# A minibinder against an ArsR-type helix-turn-helix protein

A histidine stood at the start of a target helix, offering a partner both a ring to pack against and a backbone open to hydrogen bonding. It belonged to an HTH arsR-type domain-containing protein, here paired with a 93-residue minibinder.

Target sequence: MEKTILPSEIVNIEDIFSSRGRAKIIKLLALRDELNISKIVDLTGLNHLSVKTHLIFFKGINFVQEKKFGRIRIYRFKTENLKAKALKNLIQFWEYENGL

Starting binder sequence: MSEEEKAKKAILKKFAEAFDDGNGREFLEEMAKKYSKEELLDFFKFAKEVAKEEIKKIGEEYGDEDADPAEDPLNKFFKKVTLEELEKKFGKN

Here is the predicted structure of the unmutated complex.
Amino acid sequence: MEKTILPSEIVNIEDIFSSRGRAKIIKLLALRDELNISKIVDLTGLNHLSVKTHLIFFKGINFVQEKKFGRIRIYRFKTENLKAKALKNLIQFWEYENGL
Amino acid sequence: MSEEEKAKKAILKKFAEAFDDGNGREFLEEMAKKYSKEELLDFFKFAKEVAKEEIKKIGEEYGDEDADPAEDPLNKFFKKVTLEELEKKFGKN
């Protein structure tokens, strides 16, 4: 609960990649920018509850923004966060080298 | 919440994590070694109800019109493999 007191720059990189599911979500958002939960489920094959849990984590560390339009919630990759921007650049380069 | 329900929720969390990692079938096979057919069916009934309730909340609270328990990959996995795997493992008793 109190973890949001500390700035997002105190983020352990292993927490970002702590599971395949979490890694899949941040990779997807880095490449697609904005998605809702069901679309992330469709594109990753992860279950809805896991996706929700991982998005709460990424929102809490300021890597992802939750945009609200009434009840509708869209998750956007936050390139304003410099650690997130660096991660996006890494992911984009890695996927380009893989021929994706 | 009963101790039994707490235990089933913990197992469900581990199963969901294994499923997301591509290990859902292996997890189910290991459960089949440890639990009776009746215990597994009870667990799956519990898991379906928990998932149904939580995904319904996502649809309502997050305005996610496509949040359908029947379309959840874990629920689809349960539906596809549960009876077949249990019948294979516990066969013609």

The binder approached this histidine, target H48, and its surroundings with helices 1, 3 and 4 and the loop between the last two. Every structure and outcome below was computed, and none was confirmed by experiment. Each mutant was made from the running best and compared with it.

## Around target H48 and L49

The first swap was A to F at position 67, where the binder's loop backbone had hydrogen-bonded to target S38. Predicted affinity improved, and the mutant became the running best. The phenylalanine lay against target H48, probably a good partner for an aromatic ring. Helix 1 gained hydrogen bonds to target S50 and G21, while helix 3 gave up some contacts.

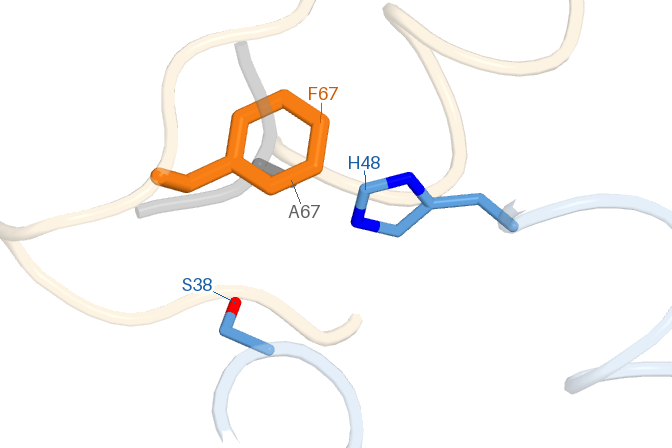
A to F at position 67 beside target S38 and H48, with the old side chain gray, the new one orange and target residues blue. Each close-up shows one of several predicted models, with close polar atoms joined by dashes; some don't hold up in repeat predictions, and the text doesn't count them.

E to D at position 54 shortened a helix 3 residue that had only grazed target L49. Carrying it, the binder was expected to attach about as firmly, and the running best stood. The aspartate was similarly peripheral, suggesting that length mattered little here.

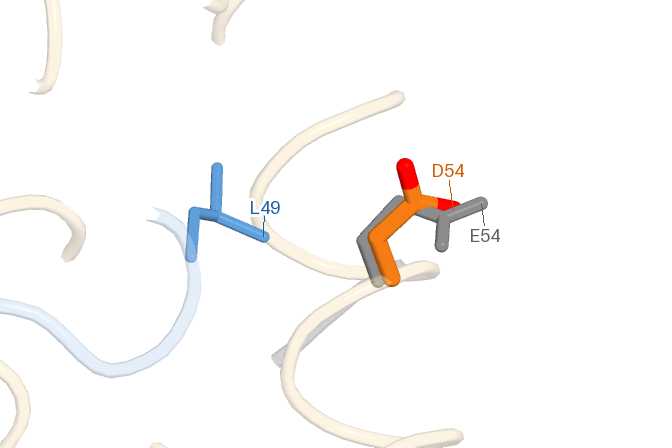
E to D at position 54, with target L49.

A to E at position 16 altered a helix 1 residue that had rested on target L49 and hydrogen-bonded through its backbone to target N47 and S50. The prediction was reduced binding. The glutamate still met L49, but those bonds disappeared, as did nearby ones from binder E17 and D21. A larger side chain may have kept the helix from seating closely.

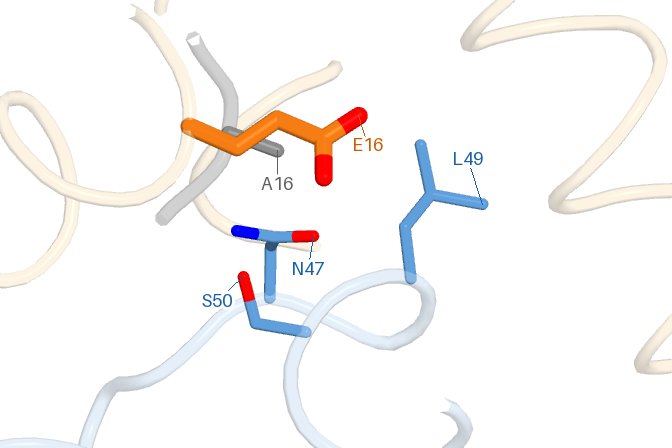
A to E at position 16, with target N47, L49 and S50.

The next mutant combined L to M at position 12 with E to Y at position 61. The leucine had leaned on target L49, and the glutamate had formed a salt bridge with target R73. Together, the swaps yielded a looser binder in the model. The methionine hardly reached L49, while the tyrosine lay along R73 and hydrogen-bonded to it. Losing the charge pair was a plausible cost, but neither swap was tested alone.

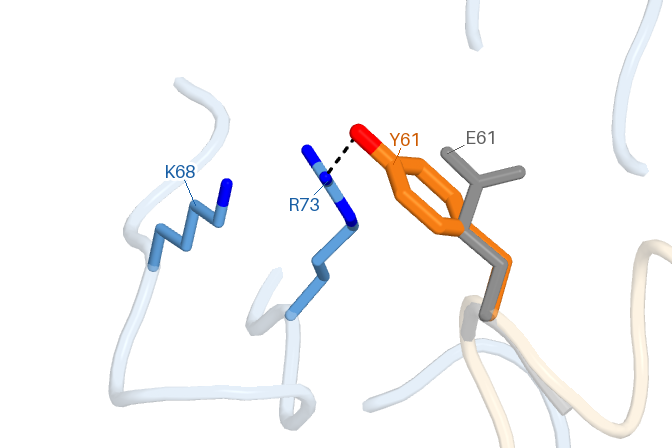
E to Y at position 61, with target K68 and R73.

## The binder's loop and its flanking helices

D to E at position 64 lengthened a loop residue that had hydrogen-bonded to target N36. Computed affinity stayed about the same, and the swap was not kept. The glutamate bonded to the side chain and backbone of target S38 instead, apparently an even trade.

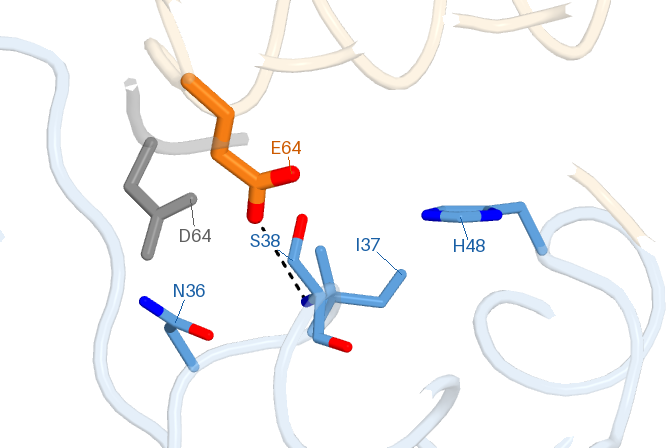
D to E at position 64, with target N36, I37, S38 and H48.

D to N at position 72 neutralized a loop aspartate that had nestled against target N47 and H48, hydrogen-bonding to the histidine's backbone and ring. With this swap, the binder was predicted to hold far less firmly. It could not be placed on the target with confidence. A carboxylate suits the exposed backbone NH groups at the start of a helix, and an amide was probably a poor substitute.

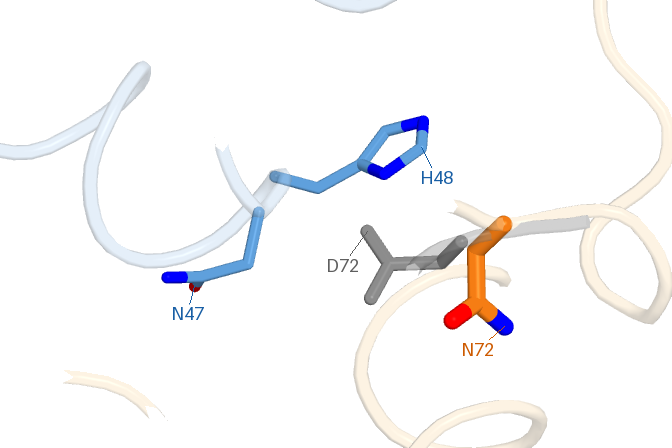
D to N at position 72, with target N47 and H48.

A to H at position 16 came with D to E at position 72, changing both the alanine beside target N47, L49 and S50 and the aspartate at target H48. The computed verdict was reduced binding. The glutamate preserved the aspartate's contacts, whereas the new histidine only skimmed N47 and L49 and lacked the alanine's backbone bonds. Crowding at position 16 seemed likely, although the longer acid could have contributed.

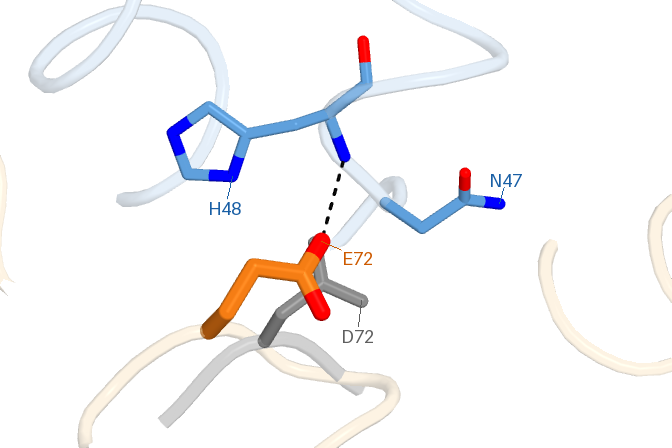
D to E at position 72, with target N47 and H48.

I to G at position 58 was paired with G to S at position 63. The isoleucine had fitted against target H48, L49 and K52, while the glycine had no lasting partner. Applied together, they gave a far looser predicted binder. No reliable pose emerged. Lost hydrophobic packing, a less stable helix 3 or a restricted loop could each have been responsible.

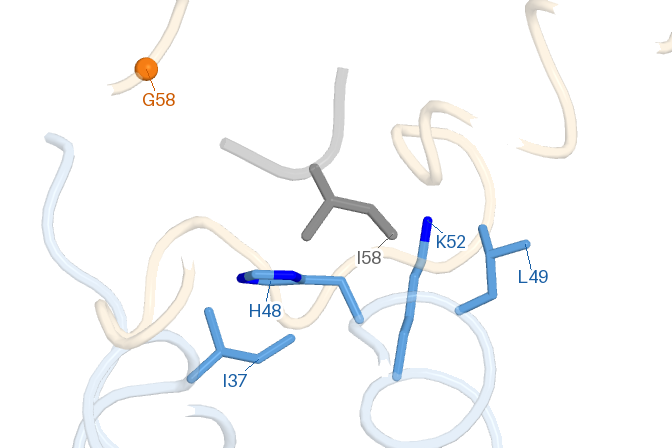
I to G at position 58, laid onto the earlier design's pose, with target I37, H48, L49 and K52.

## The rim and the scaffold behind it

F to L at position 19 replaced a helix 1 ring that had merely brushed target N47. Modelled affinity was essentially unchanged, and the running best remained. The leucine made no persistent contact with the target, so the ring appeared dispensable.

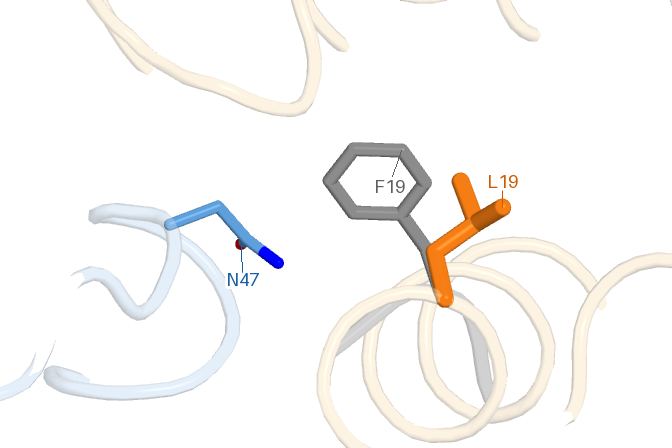
F to L at position 19, with target N47.

F to I at position 19 put a beta-branched residue at the same spot near target N47. This binder was expected to attach with roughly equal firmness and was not adopted. The isoleucine also stayed clear of the target. Helix 1 lost hydrogen bonds to target S50, perhaps offset by new packing on target N47 and L49.

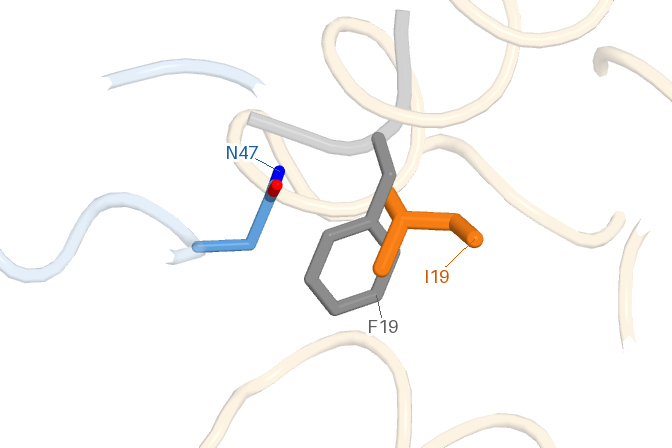
F to I at position 19, with target N47.

E to K at position 49 and N to P at position 75 changed residues in binder helices 3 and 4, neither in steady contact with the target. The prediction was enhanced binding, and both swaps entered the running best. Neither new residue engaged the target, but binder E65 gained a salt bridge to target R71, and binder P73 settled against target N47. The effect was presumably indirect, through altered charge or a stiffer backbone, and could not be assigned to either swap.

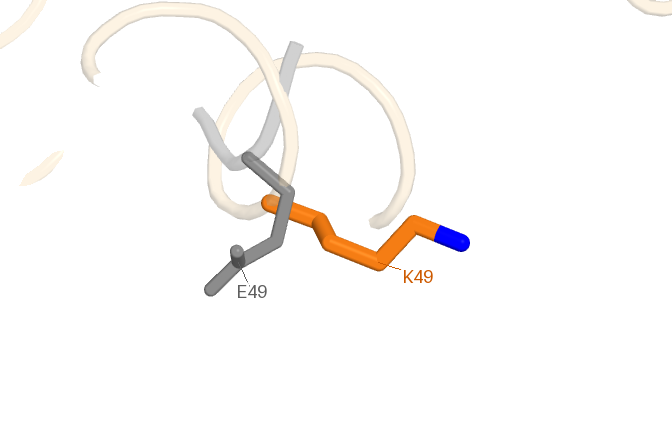
E to K at position 49, with no target residue close enough to be drawn.

L to I at position 12 rearranged a side chain that now made only glancing contact with target L49. The swap yielded a far looser binder in the model. The isoleucine touched L49 just as lightly, but the salt bridge to target R71 and some helix 4 packing vanished. The local contacts did not explain so large a loss.

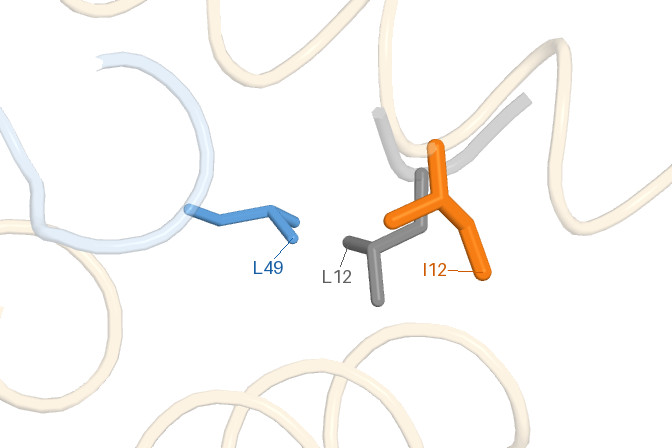
L to I at position 12, with target L49.

## Acidic residues near target R71

E to D at position 65 shortened the loop residue that had paired with target R71. Predicted affinity fell sharply. The model found no convincing placement, and one possible reason was that the shorter acid could not reach the arginine.

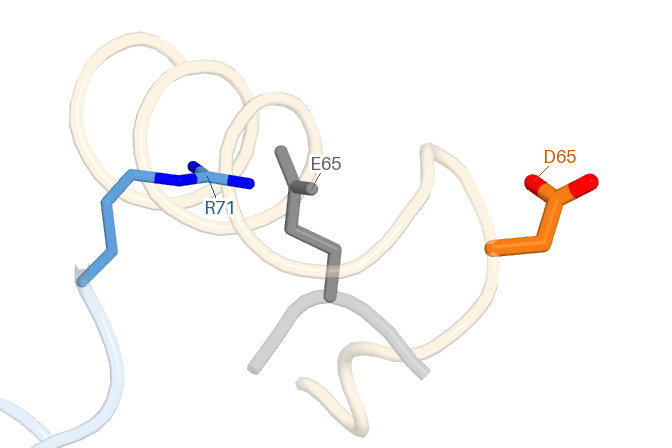
E to D at position 65, laid onto the earlier design's pose, with target R71.

E to D at position 60 changed a helix 3 residue whose backbone had hydrogen-bonded to target R71. Carrying it, the binder was expected to attach much less firmly. Its pose was uncertain. Because the original contact used the backbone, aspartate's weaker tendency to form helices offered a possible explanation.

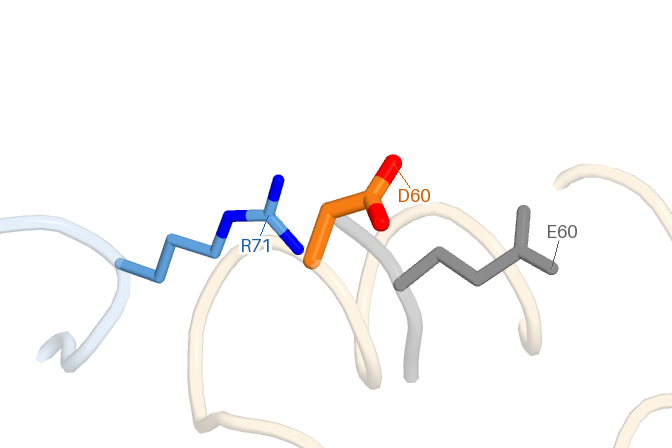
E to D at position 60, with target R71.

## Along the target helix, from N47 to H54

A to G at position 16 accompanied P to I at position 73. The alanine had met target N47, L49 and S50, and the proline had rested on N47. The computed verdict was greatly reduced binding. No dependable pose remained. Both swaps could have loosened the backbone, but their effects were not separated.

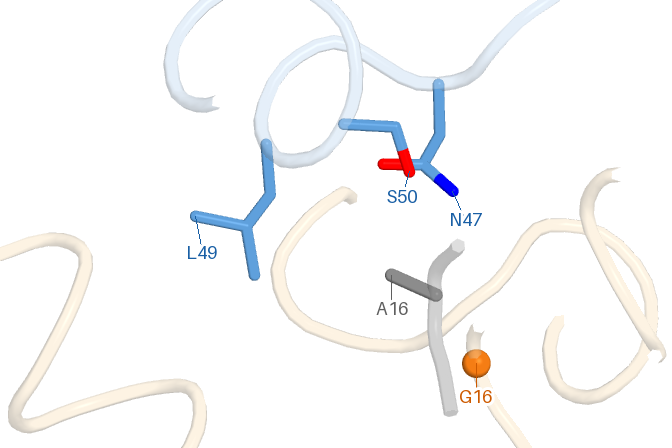
A to G at position 16, with target N47, L49 and S50.

D to N at position 72 recurred in the newer running best, where the aspartate still touched target N47 and hydrogen-bonded to target H48. Applied here, it produced a far looser predicted binder. The placement was again unresolved, reinforcing the inference that this position needed its charge.

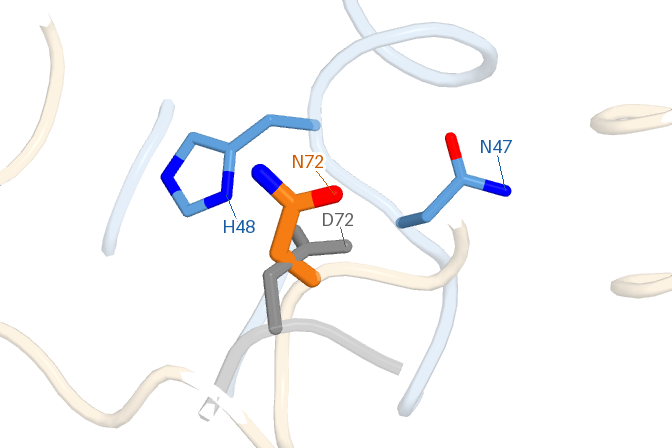
D to N at position 72, laid onto the earlier design's pose, with target N47 and H48.

E to I at position 17 replaced a helix 1 acid that had lain against target H54 and bonded through its backbone to target S50. Predicted affinity improved greatly, and the mutant became the running best. The isoleucine spanned target S50, T53 and H54, and binder D21 gained a hydrogen bond to target S19. Though polar, threonine and histidine offer a methyl group and a ring face, which likely suited a hydrophobic partner.

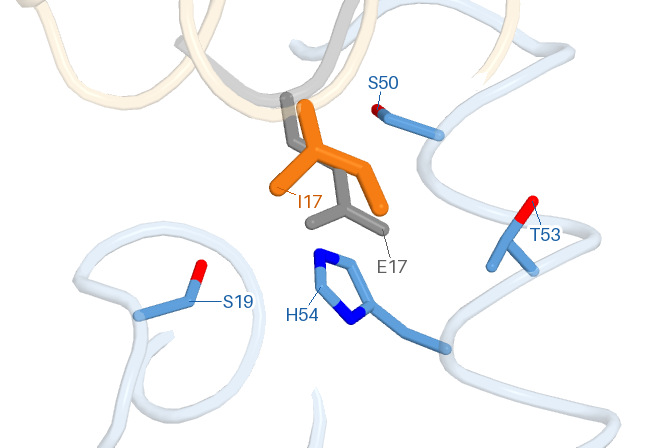
E to I at position 17, with target S19, S50, T53 and H54.

E to R at position 61 reversed the charge of a residue that had formed salt bridges with target K52 and R73. With this swap, the binder was predicted to hold far less firmly. The arginine found no stable partner, binder Y62 left target K52 and Y75, and binder G63 lost its backbone bond to target R71. Repulsion from this basic patch was the likely cause, consistent with a preference for an acid here.

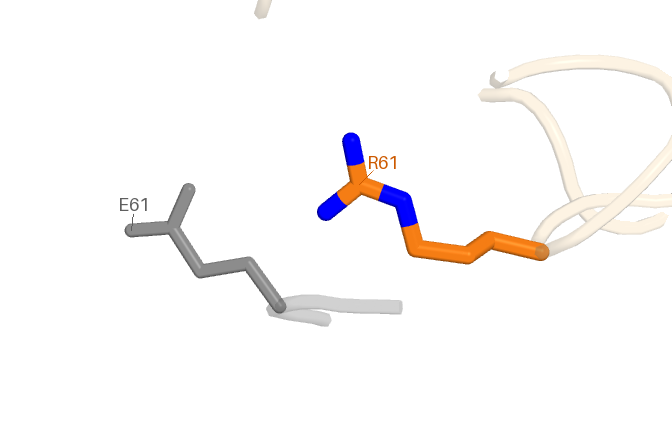
E to R at position 61, with the old binder laid onto the new pose and no target residue close enough to be drawn.

## The whole interface

The best design carried E to I at position 17, E to K at position 49, A to F at position 67 and N to P at position 75. Its interface was confidently modelled, and its predicted binding far exceeded that of the starting binder.

Final binder sequence: MSEEEKAKKAILKKFAIAFDDGNGREFLEEMAKKYSKEELLDFFKFAKKVAKEEIKKIGEEYGDEDFDPAEDPLPKFFKKVTLEELEKKFGKN

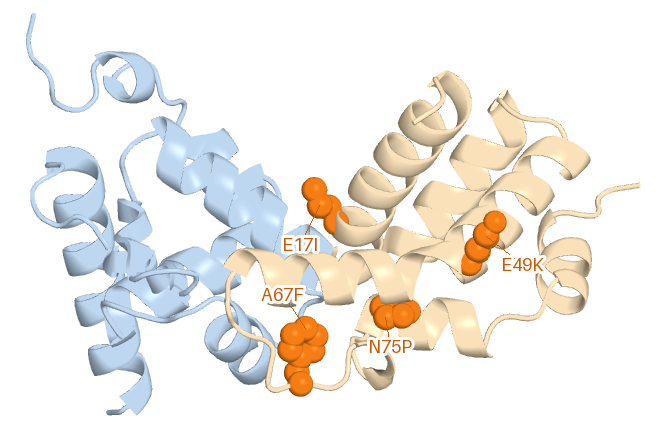
The whole final complex, with the target pale blue, the binder pale orange and side chains that differ from the start as orange spheres.

The predictions favored a binder that met target H48 with an aspartate at position 72 and surrounded target H48 and L49 with hydrophobic side chains, namely binder I55, I58, F67 and L74. On helix 1, they favored alanine at position 16 and a branched hydrophobic residue at position 17, facing target T53 and H54. Binder D20 and D21, never varied, supplied hydrogen bonds nearby. The basic target residues K52, R71 and R73 were best matched by glutamates at binder positions 61 and 65, with binder Y62 packed alongside.

Binder positions 19, 54 and 64 tolerated conservative swaps. The predictions argued against neutralizing position 72, reversing the charge at 61, shortening the acids at 60 and 65, enlarging position 16 or placing isoleucine at 12. Glycine at 16 or 58 also looked unfavorable, though each was seen only alongside another swap.